Biochemist: The target is a phage tail protein from Eubacteriales: MNKDKMILKDNTTIELEAGASLSNIQVAAADRAGMVAIWKKMTADNLSSVQIQTGAGLTVGTYTDLVLVSETSAVSSDGSVLTSYRFREKTDEEKRLDALEEGQEVLNGAVDDLGKATSDLADQIGGEQ

The starting nanobody, numbered sequentially, is: QVQLQESGGGLVQAGGSLRLSCAASGRTFSNLSTGWFRQAPGKEREFVTAINGGGDNTNYADSVKGRFTISRDNAKNTAYLQMNSLKPEDTAVYYCAGVGFFSILAEEDVVYWGQGTQVTVSS

Here is the predicted structure of the unmutated complex.
């Protein structure tokens, strides 16, 4: 029986021990180094597009902009690691705040451009530096 | 701790075939995606192919599609690379690689490396 899978934006595919709920995604690793390698893939960019598929390849969840809420790892005596990840989706408010922050970056760029144009004009008019 | 050991390299004529094996130590082989990288003299190590722990997902570099086949036998803790229709440009040291996820792997994604086995394809 093939395991369920979590597919990240960069097409990294992680086999799941449990995946019925975003609040309890479980992943096994052979050791701590393996666990860290998996954890390093859980970036905001990779979590911006996530699919959950059954072992048979049926997509049962499609998410944008997942937030990693927490992770808990249990290390067994043989060195293997079972990690439980808790994810949630961004709220409408978080999405609006992201859009406002993007707009502020555009405005800051425009202010910088205007500042340069103003400085260039001042140099031309009065004060050849 | 996972240890990987390649075998099956050697000298073969162009058009010929070889099968490489990667034996893994440890009880967690079925949780480990396994793949192969190769490094020709004077070149950077490059991705060849990978197979996920369950064996139901594979991918291949374009240069080897249709000629190479990756498989695994989890009961034997072993992955295999069947190389057919070999060309002189396939000459390289082949490294078995492992990590706990499946993708087209960058070298920095790999957690477990084998020692490498030489494959030489004569014209």
């Amino acid at each position: 029986m093939n395991k369920d899978k979590m597919i990240l934006k960069d097409n990294t595919t992680i086999e799941l021990e449990a995946g019925a709920s975003l609040s309890n995604i479980q992943v096994a690793a052979a050791d701590r180094a393996g666990m860290v390698a998996i954890w390093k893939k859980m970036t905001a960019d990779n979590l911006s597009s996530v699919q959950i598929q059954t072992g048979a390849g049926l997509t049962v969840g499609t998410y944008t902009d997942l937030v990693l809420v927490s992770e808990t790892s249990a290390v067994s005596s043989d060195g293997s690691v079972l990690t439980s990840y808790r994810f949630r989706e961004k709220t409408d408010e978080e999405k609006r705040l992201d859009a406002l922050e993007e707009g502020q970056e555009v405005l800051n760029g425009a202010v910088d451009d205007l500042g340069k144009a103003t400085s260039d004009l001042a140099d031309q008019i009065g004060g050849e530096q | 701790q996972v240890q990987l050991q390649e075998s099956g390299g050697g000298l073969v004529q162009a058009g010929g075939s070889l099968r490489l094996s990667c034996a893994a130590s440890g009880r967690t082989f079925s949780n480990l995606s396994t793949g192969w990288f190769r490094q020709a003299p004077g070149k950077e190590r490059e991705f060849v192919t990978a197979i996920n722990g369950g064996g139901d997902n594979t991918n291949y570099a374009d240069s080897v599609k249709g000629r190479f086949t990756i498989s695994r036998d989890n009961a034997k803790n072993t992955a295999y690379l069947q190389m057919n229709s070999l060309k002189p440009e396939d000459t390289a040291v082949y490294y078995c690689a492992g990590v706990g996820f499946f993708s087209i792997l960058a070298e920095e994604d790999v957690v477990y490396w084998g020692q490498g086995t030489q494959v030489t394809v004569s014209s």

Structural biologist: Every structure and binding outcome here is computed, not measured.

Biochemist: What does the binder mutation V111Y in CDR3 do?

Structural biologist: Predicted binding is much weaker. V111 rests against target A33, whereas the tyrosine variant has no reliable placement. That helix probably leaves too little room for a ring.

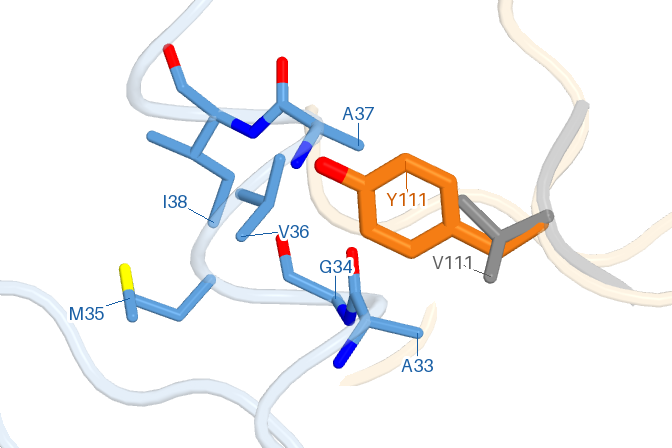
V111Y beside target A33 and A37, with the old side chain gray, the new orange and target residues blue. The close-ups each come from a single predicted structure, whose polar contacts are dashed; the text follows the consensus of the predictions, so the two can differ.

Biochemist: What about S30N, G54N and F101H together?

Structural biologist: They underperform in silico. In CDR2, position 54 loses its backbone hydrogen bond to target E15. In CDR3, histidine keeps phenylalanine's contacts with target T12 and K41 but loses nonpolar A37 and I38. Either loss could matter, while position 30 has little contact to lose.

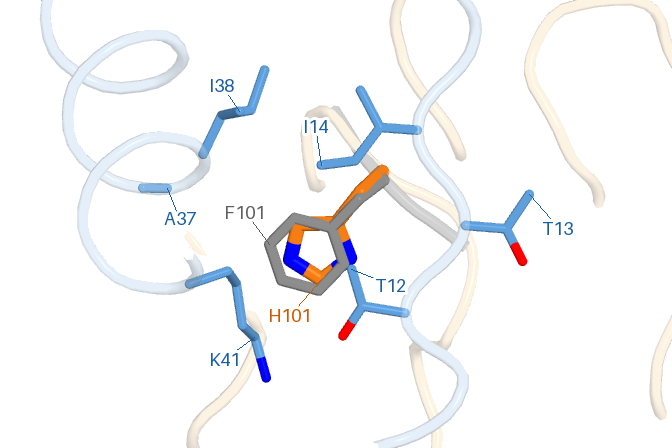
F101H among target T12, A37, I38 and K41.

Biochemist: And G53N, G54R and F102W?

Structural biologist: Computed binding drops sharply, and no convincing complex emerges. In the parent sequence, the glycine backbones bond to target E15, and F102 pairs backbones with target T13. Larger side chains may obstruct this close approach to the strand.

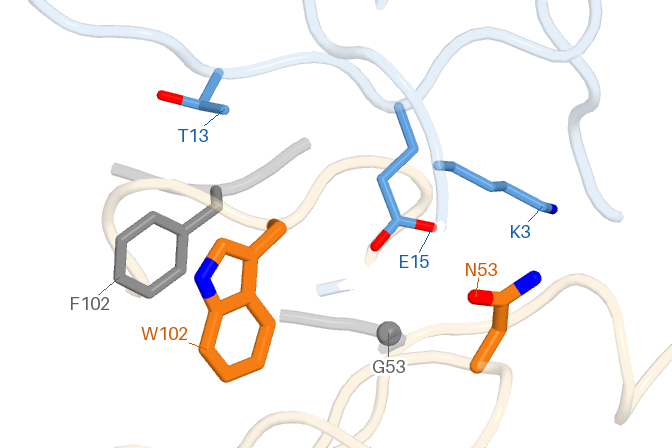
F102W and G53N near target K3, T13 and E15.

Biochemist: How does G54L fare alone?

Structural biologist: It is predicted to be damaging. Leucine only grazes target K3, positions 53 and 54 lose their bonds to target E15, and binder D56 loses its salt bridge with target K5. Bulk here seems to dislodge the surrounding loop.

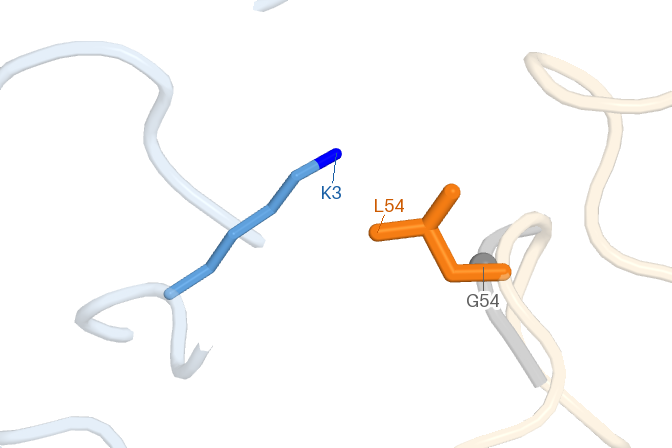
G54L beside target K3.

Biochemist: The next round combines N31W, G53E and D109Y.

Structural biologist: It underperforms badly in silico, with no dependable pose. The original residues hydrogen-bond to target K3 and E15 and form a salt bridge with target K41, respectively. Placing an acid beside E15 or removing K41's partner could each hurt.

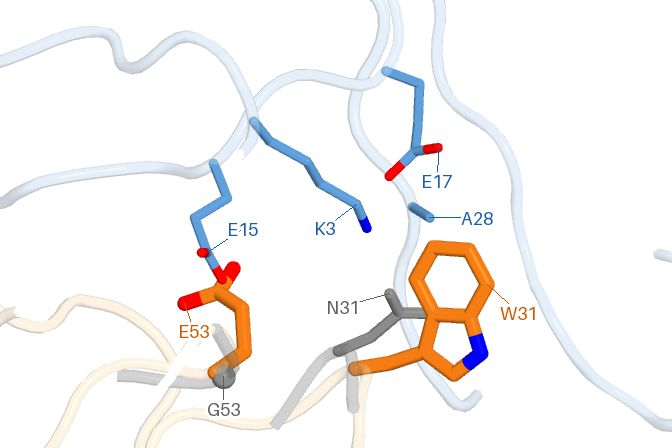
N31W and G53E near target K3, E15 and A28.

Biochemist: What happens with T28N, N52D and G53N?

Structural biologist: Predicted binding is far weaker, and the binder's position becomes uncertain. In the parent sequence, T28 touches target A30, while N52 and G53 bond to target E15. Aspartate plausibly turns a hydrogen-bond donor into a repelling charge, though its effect isn't isolated.

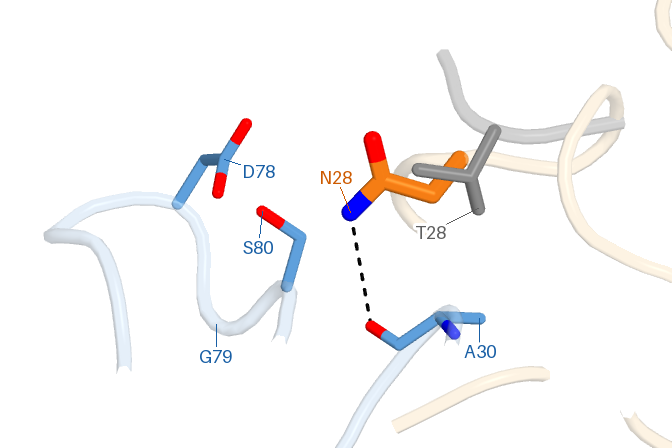
T28N near target A30, D78 and S80.

Biochemist: And G54P, D56G and L105R?

Structural biologist: They are predicted to be severely damaging, leaving no trustworthy pose. Proline has no backbone NH to offer target E15, and glycine cannot replace D56's side-chain links to target N2 and K5. Binder L105 has no consistent contact to begin with.

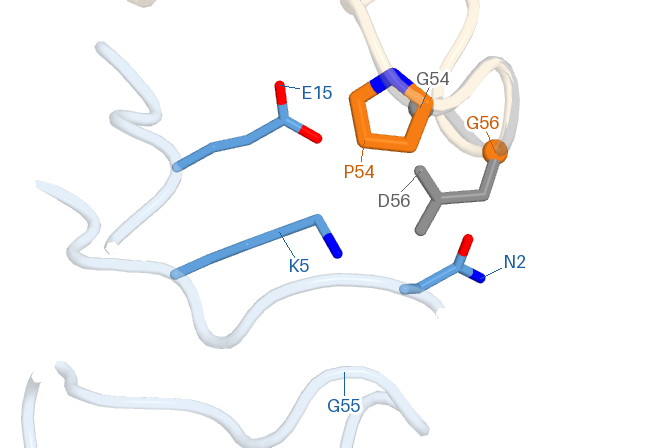
D56G and G54P near target N2, K5 and E15.

Biochemist: What does N31Y do in CDR1?

Structural biologist: Computed binding goes up, and this becomes the parent sequence. Asparagine's hydrogen bond to target K3 gives way to tyrosine packing across target A28, A29, A30 and S80. Those small residues likely suit a broad ring. Binder V2 and T28 also gain hydrogen bonds to target D31 and A30, respectively.

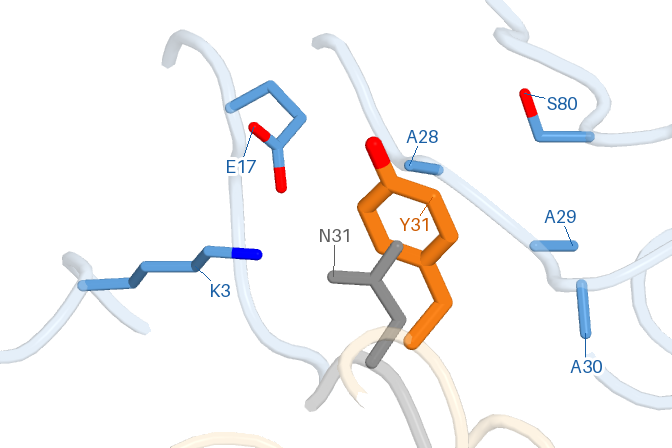
N31Y with target K3, A28, A29, A30 and S80.

Biochemist: How about G53D, F101S and Y112V?

Structural biologist: Predicted binding falls steeply, without a credible pose. Serine removes the ring lying against target T12, A37 and K41, valine lacks tyrosine's hydroxyl for bonding near target D31, and aspartate may repel target E15. Their separate costs are unknown.

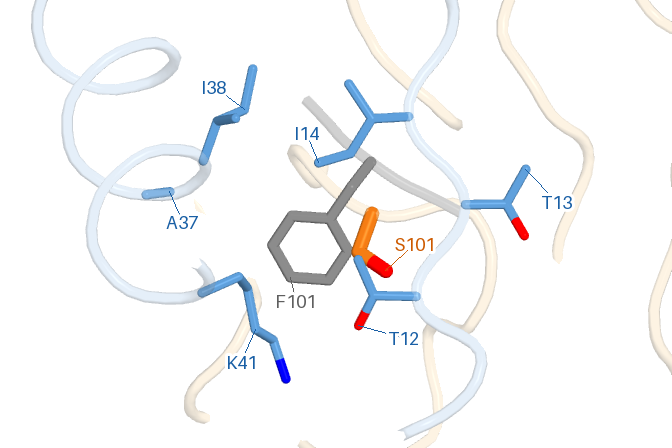
F101S among target T12, A37 and K41.

Biochemist: Then N57S, G100A and I104N?

Structural biologist: They are predicted to be tolerated, with no gain, so the parent sequence stays. Alanine adds packing against target G34 and I38, but binder T28 and F102 stop packing against target D78 and T13, perhaps offsetting that. Positions 57 and 104 make little or no contact either way.

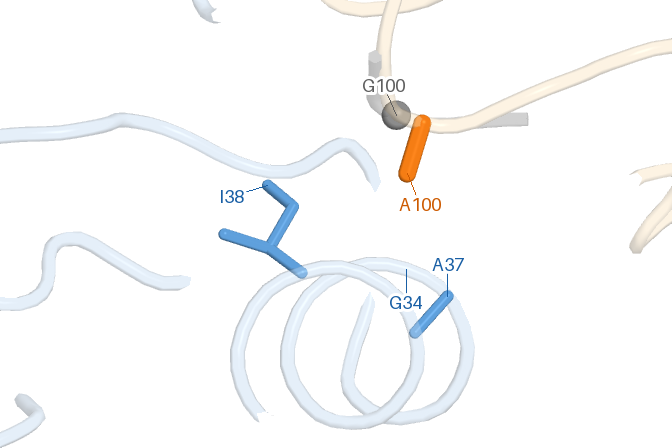
G100A beside target G34, A37 and I38.

Biochemist: What about G54S alone?

Structural biologist: Computed binding is essentially unchanged, and the variant is set aside. Serine preserves the backbone bond to target E15 and adds one through its hydroxyl, while binder N52 loses its own. It looks like an exchange of donors.

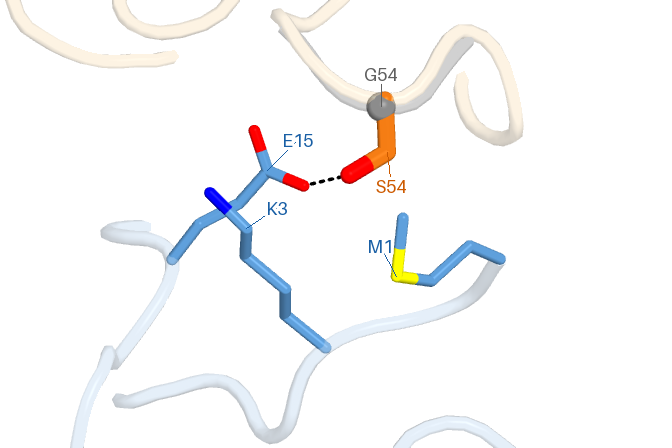
G54S near target K3 and E15.

Biochemist: And L32W in CDR1?

Structural biologist: Predicted binding is weaker. Tryptophan extends leucine's contact with target A30 to D31 and G34, but binder V2 and T28 lose their hydrogen bonds. The larger ring apparently gains contact at its neighbours' expense.

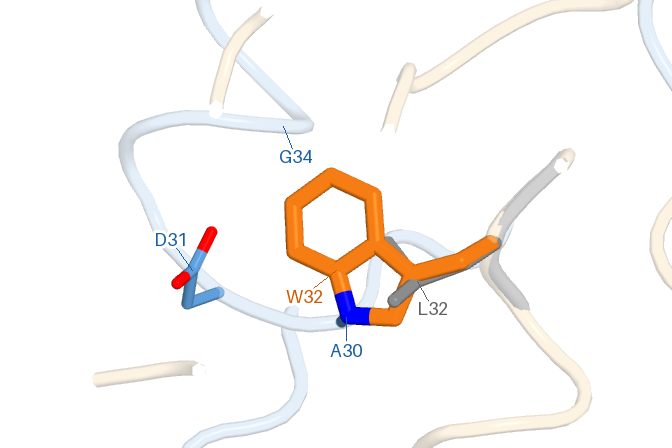
L32W against target A30, D31 and G34.

Biochemist: What comes of Y31V, F101D and F102S?

Structural biologist: Computed binding goes down. Of tyrosine's target partners, valine retains only A28. CDR3 also shifts: binder S103 takes over the backbone pairing with target T13, and D101 bonds to the target backbone near acidic E15 and E17. Lost ring packing and charge repulsion may outweigh the new bonds.

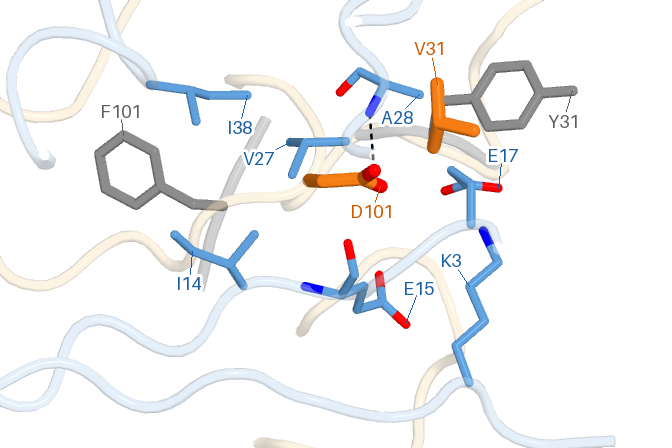
F101D and Y31V near target E15, E17 and A28.

Biochemist: The next round has T34I, G54S and I104N.

Structural biologist: It outperforms in silico and becomes the parent sequence. S54 again replaces N52 in bonding to target E15, while binder positions 34 and 104 have no stable target contact before or after. Since G54S alone and the earlier combination containing I104N are neutral, T34I may help indirectly, but the contacts don't explain the gain.

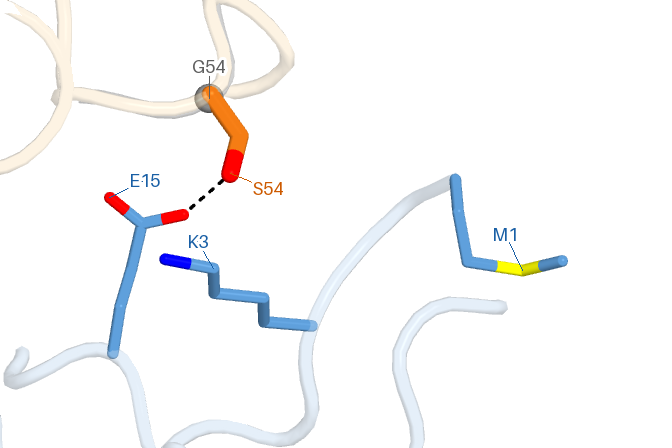
G54S with target M1, K3 and E15.

Biochemist: How do G100W, S103Q and V111L fare in CDR3?

Structural biologist: They are predicted to be highly damaging. Tryptophan reaches target I14, A37 and I38, while binder F101 loses the latter two, suggesting competition for space. Glutamine meets target N11, position 111 slides from target A33 to A37, and binder T28 loses its hydrogen bond.

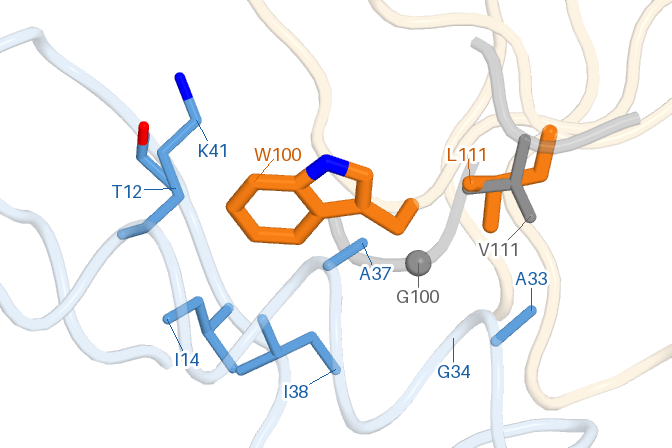
G100W and V111L near target I14, A33, A37 and I38.

Biochemist: And T28S, N52A and F101Y?

Structural biologist: Predicted binding holds about level, and the parent sequence stays. Position 28 loses its bond to target A30, alanine scarcely reaches target E15, and binder G53's bond there disappears. Tyrosine still covers target T12, I38 and K41. Why the losses cost so little is unclear.

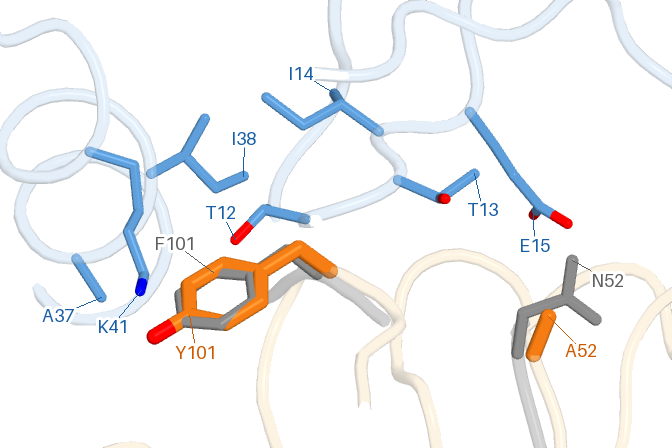
F101Y and N52A near target T12, E15, I38 and K41.

Biochemist: What about N52R, G100V and F101L?

Structural biologist: Computed binding goes down sharply. Arginine gains a salt bridge with target E15 but sits near positively charged target K5, and binder G53 and S54 lose their bonds to E15. Valine adds contact with target G34 and I38, while leucine gives up target A37. Disruption of CDR2 is one plausible cause.

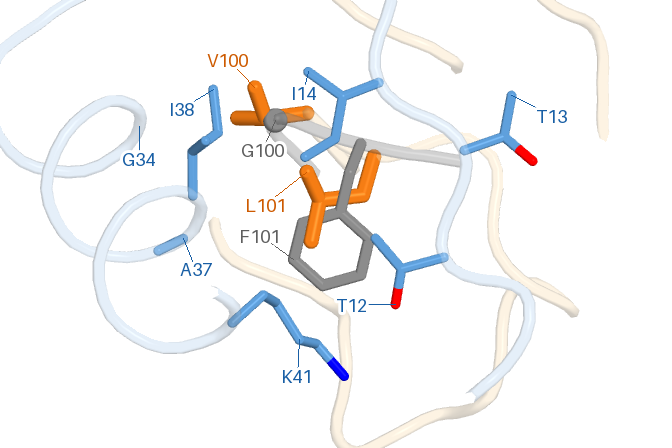
F101L and G100V among target G34, A37, I38 and K41.

Biochemist: And S33T, V99A and G100A?

Structural biologist: They are predicted to be advantageous and are carried forward. Where glycine only brushes target I38, A100 nestles against target G34 and I38, although binder F101 relinquishes I38. Binder positions 33 and 99 make no lasting target contact. G100A also appears in a neutral round, so it cannot take sole credit.

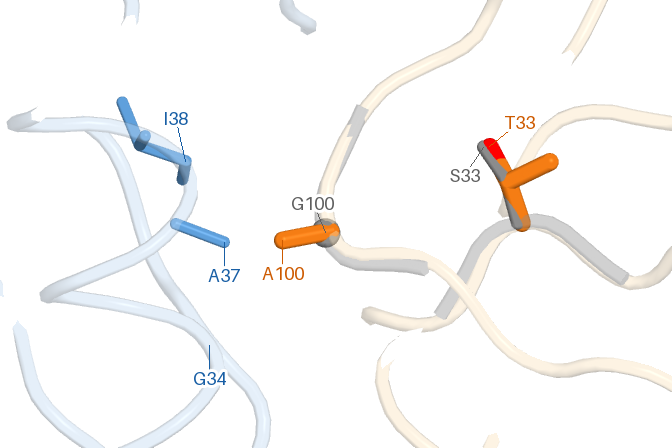
G100A and S33T with target G34, A37 and I38.

Biochemist: Which design is best overall?

Structural biologist: The one carrying N31Y, S33T, T34I, G54S, V99A, G100A and I104N. Its interface is confidently modelled, and its predicted binding is far stronger than the starting design's: QVQLQESGGGLVQAGGSLRLSCAASGRTFSYLTIGWFRQAPGKEREFVTAINGSGDNTNYADSVKGRFTISRDNAKNTAYLQMNSLKPEDTAVYYCAGAAFFSNLAEEDVVYWGQGTQVTVSS

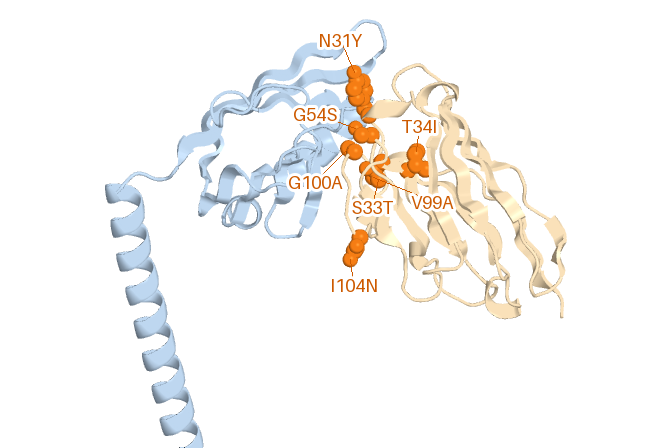
The final complex, with the target pale blue, the binder pale orange and mutated side chains as orange spheres.

Biochemist: So what does this target want from a binder?

Structural biologist: The predictions favor tyrosine at binder position 31, spread over target A28 to A30 and S80, with leucine rather than tryptophan beside it at 32. In CDR2, they favor G53 and glycine or serine at 54, presenting backbone to target E15, with D56 pairing with target K5.

In CDR3, they favor a small residue at 100 and phenylalanine or tyrosine at 101 against the target helix. The best design also keeps F102 along target T13, D109 opposite target K41, compact V111 on target A33 and Y112 bonded to target D31. The predictions disfavor bulk at binder positions 32, 54 and 111 and, judging only from combined mutations, large residues at 100 or new acids near target E15.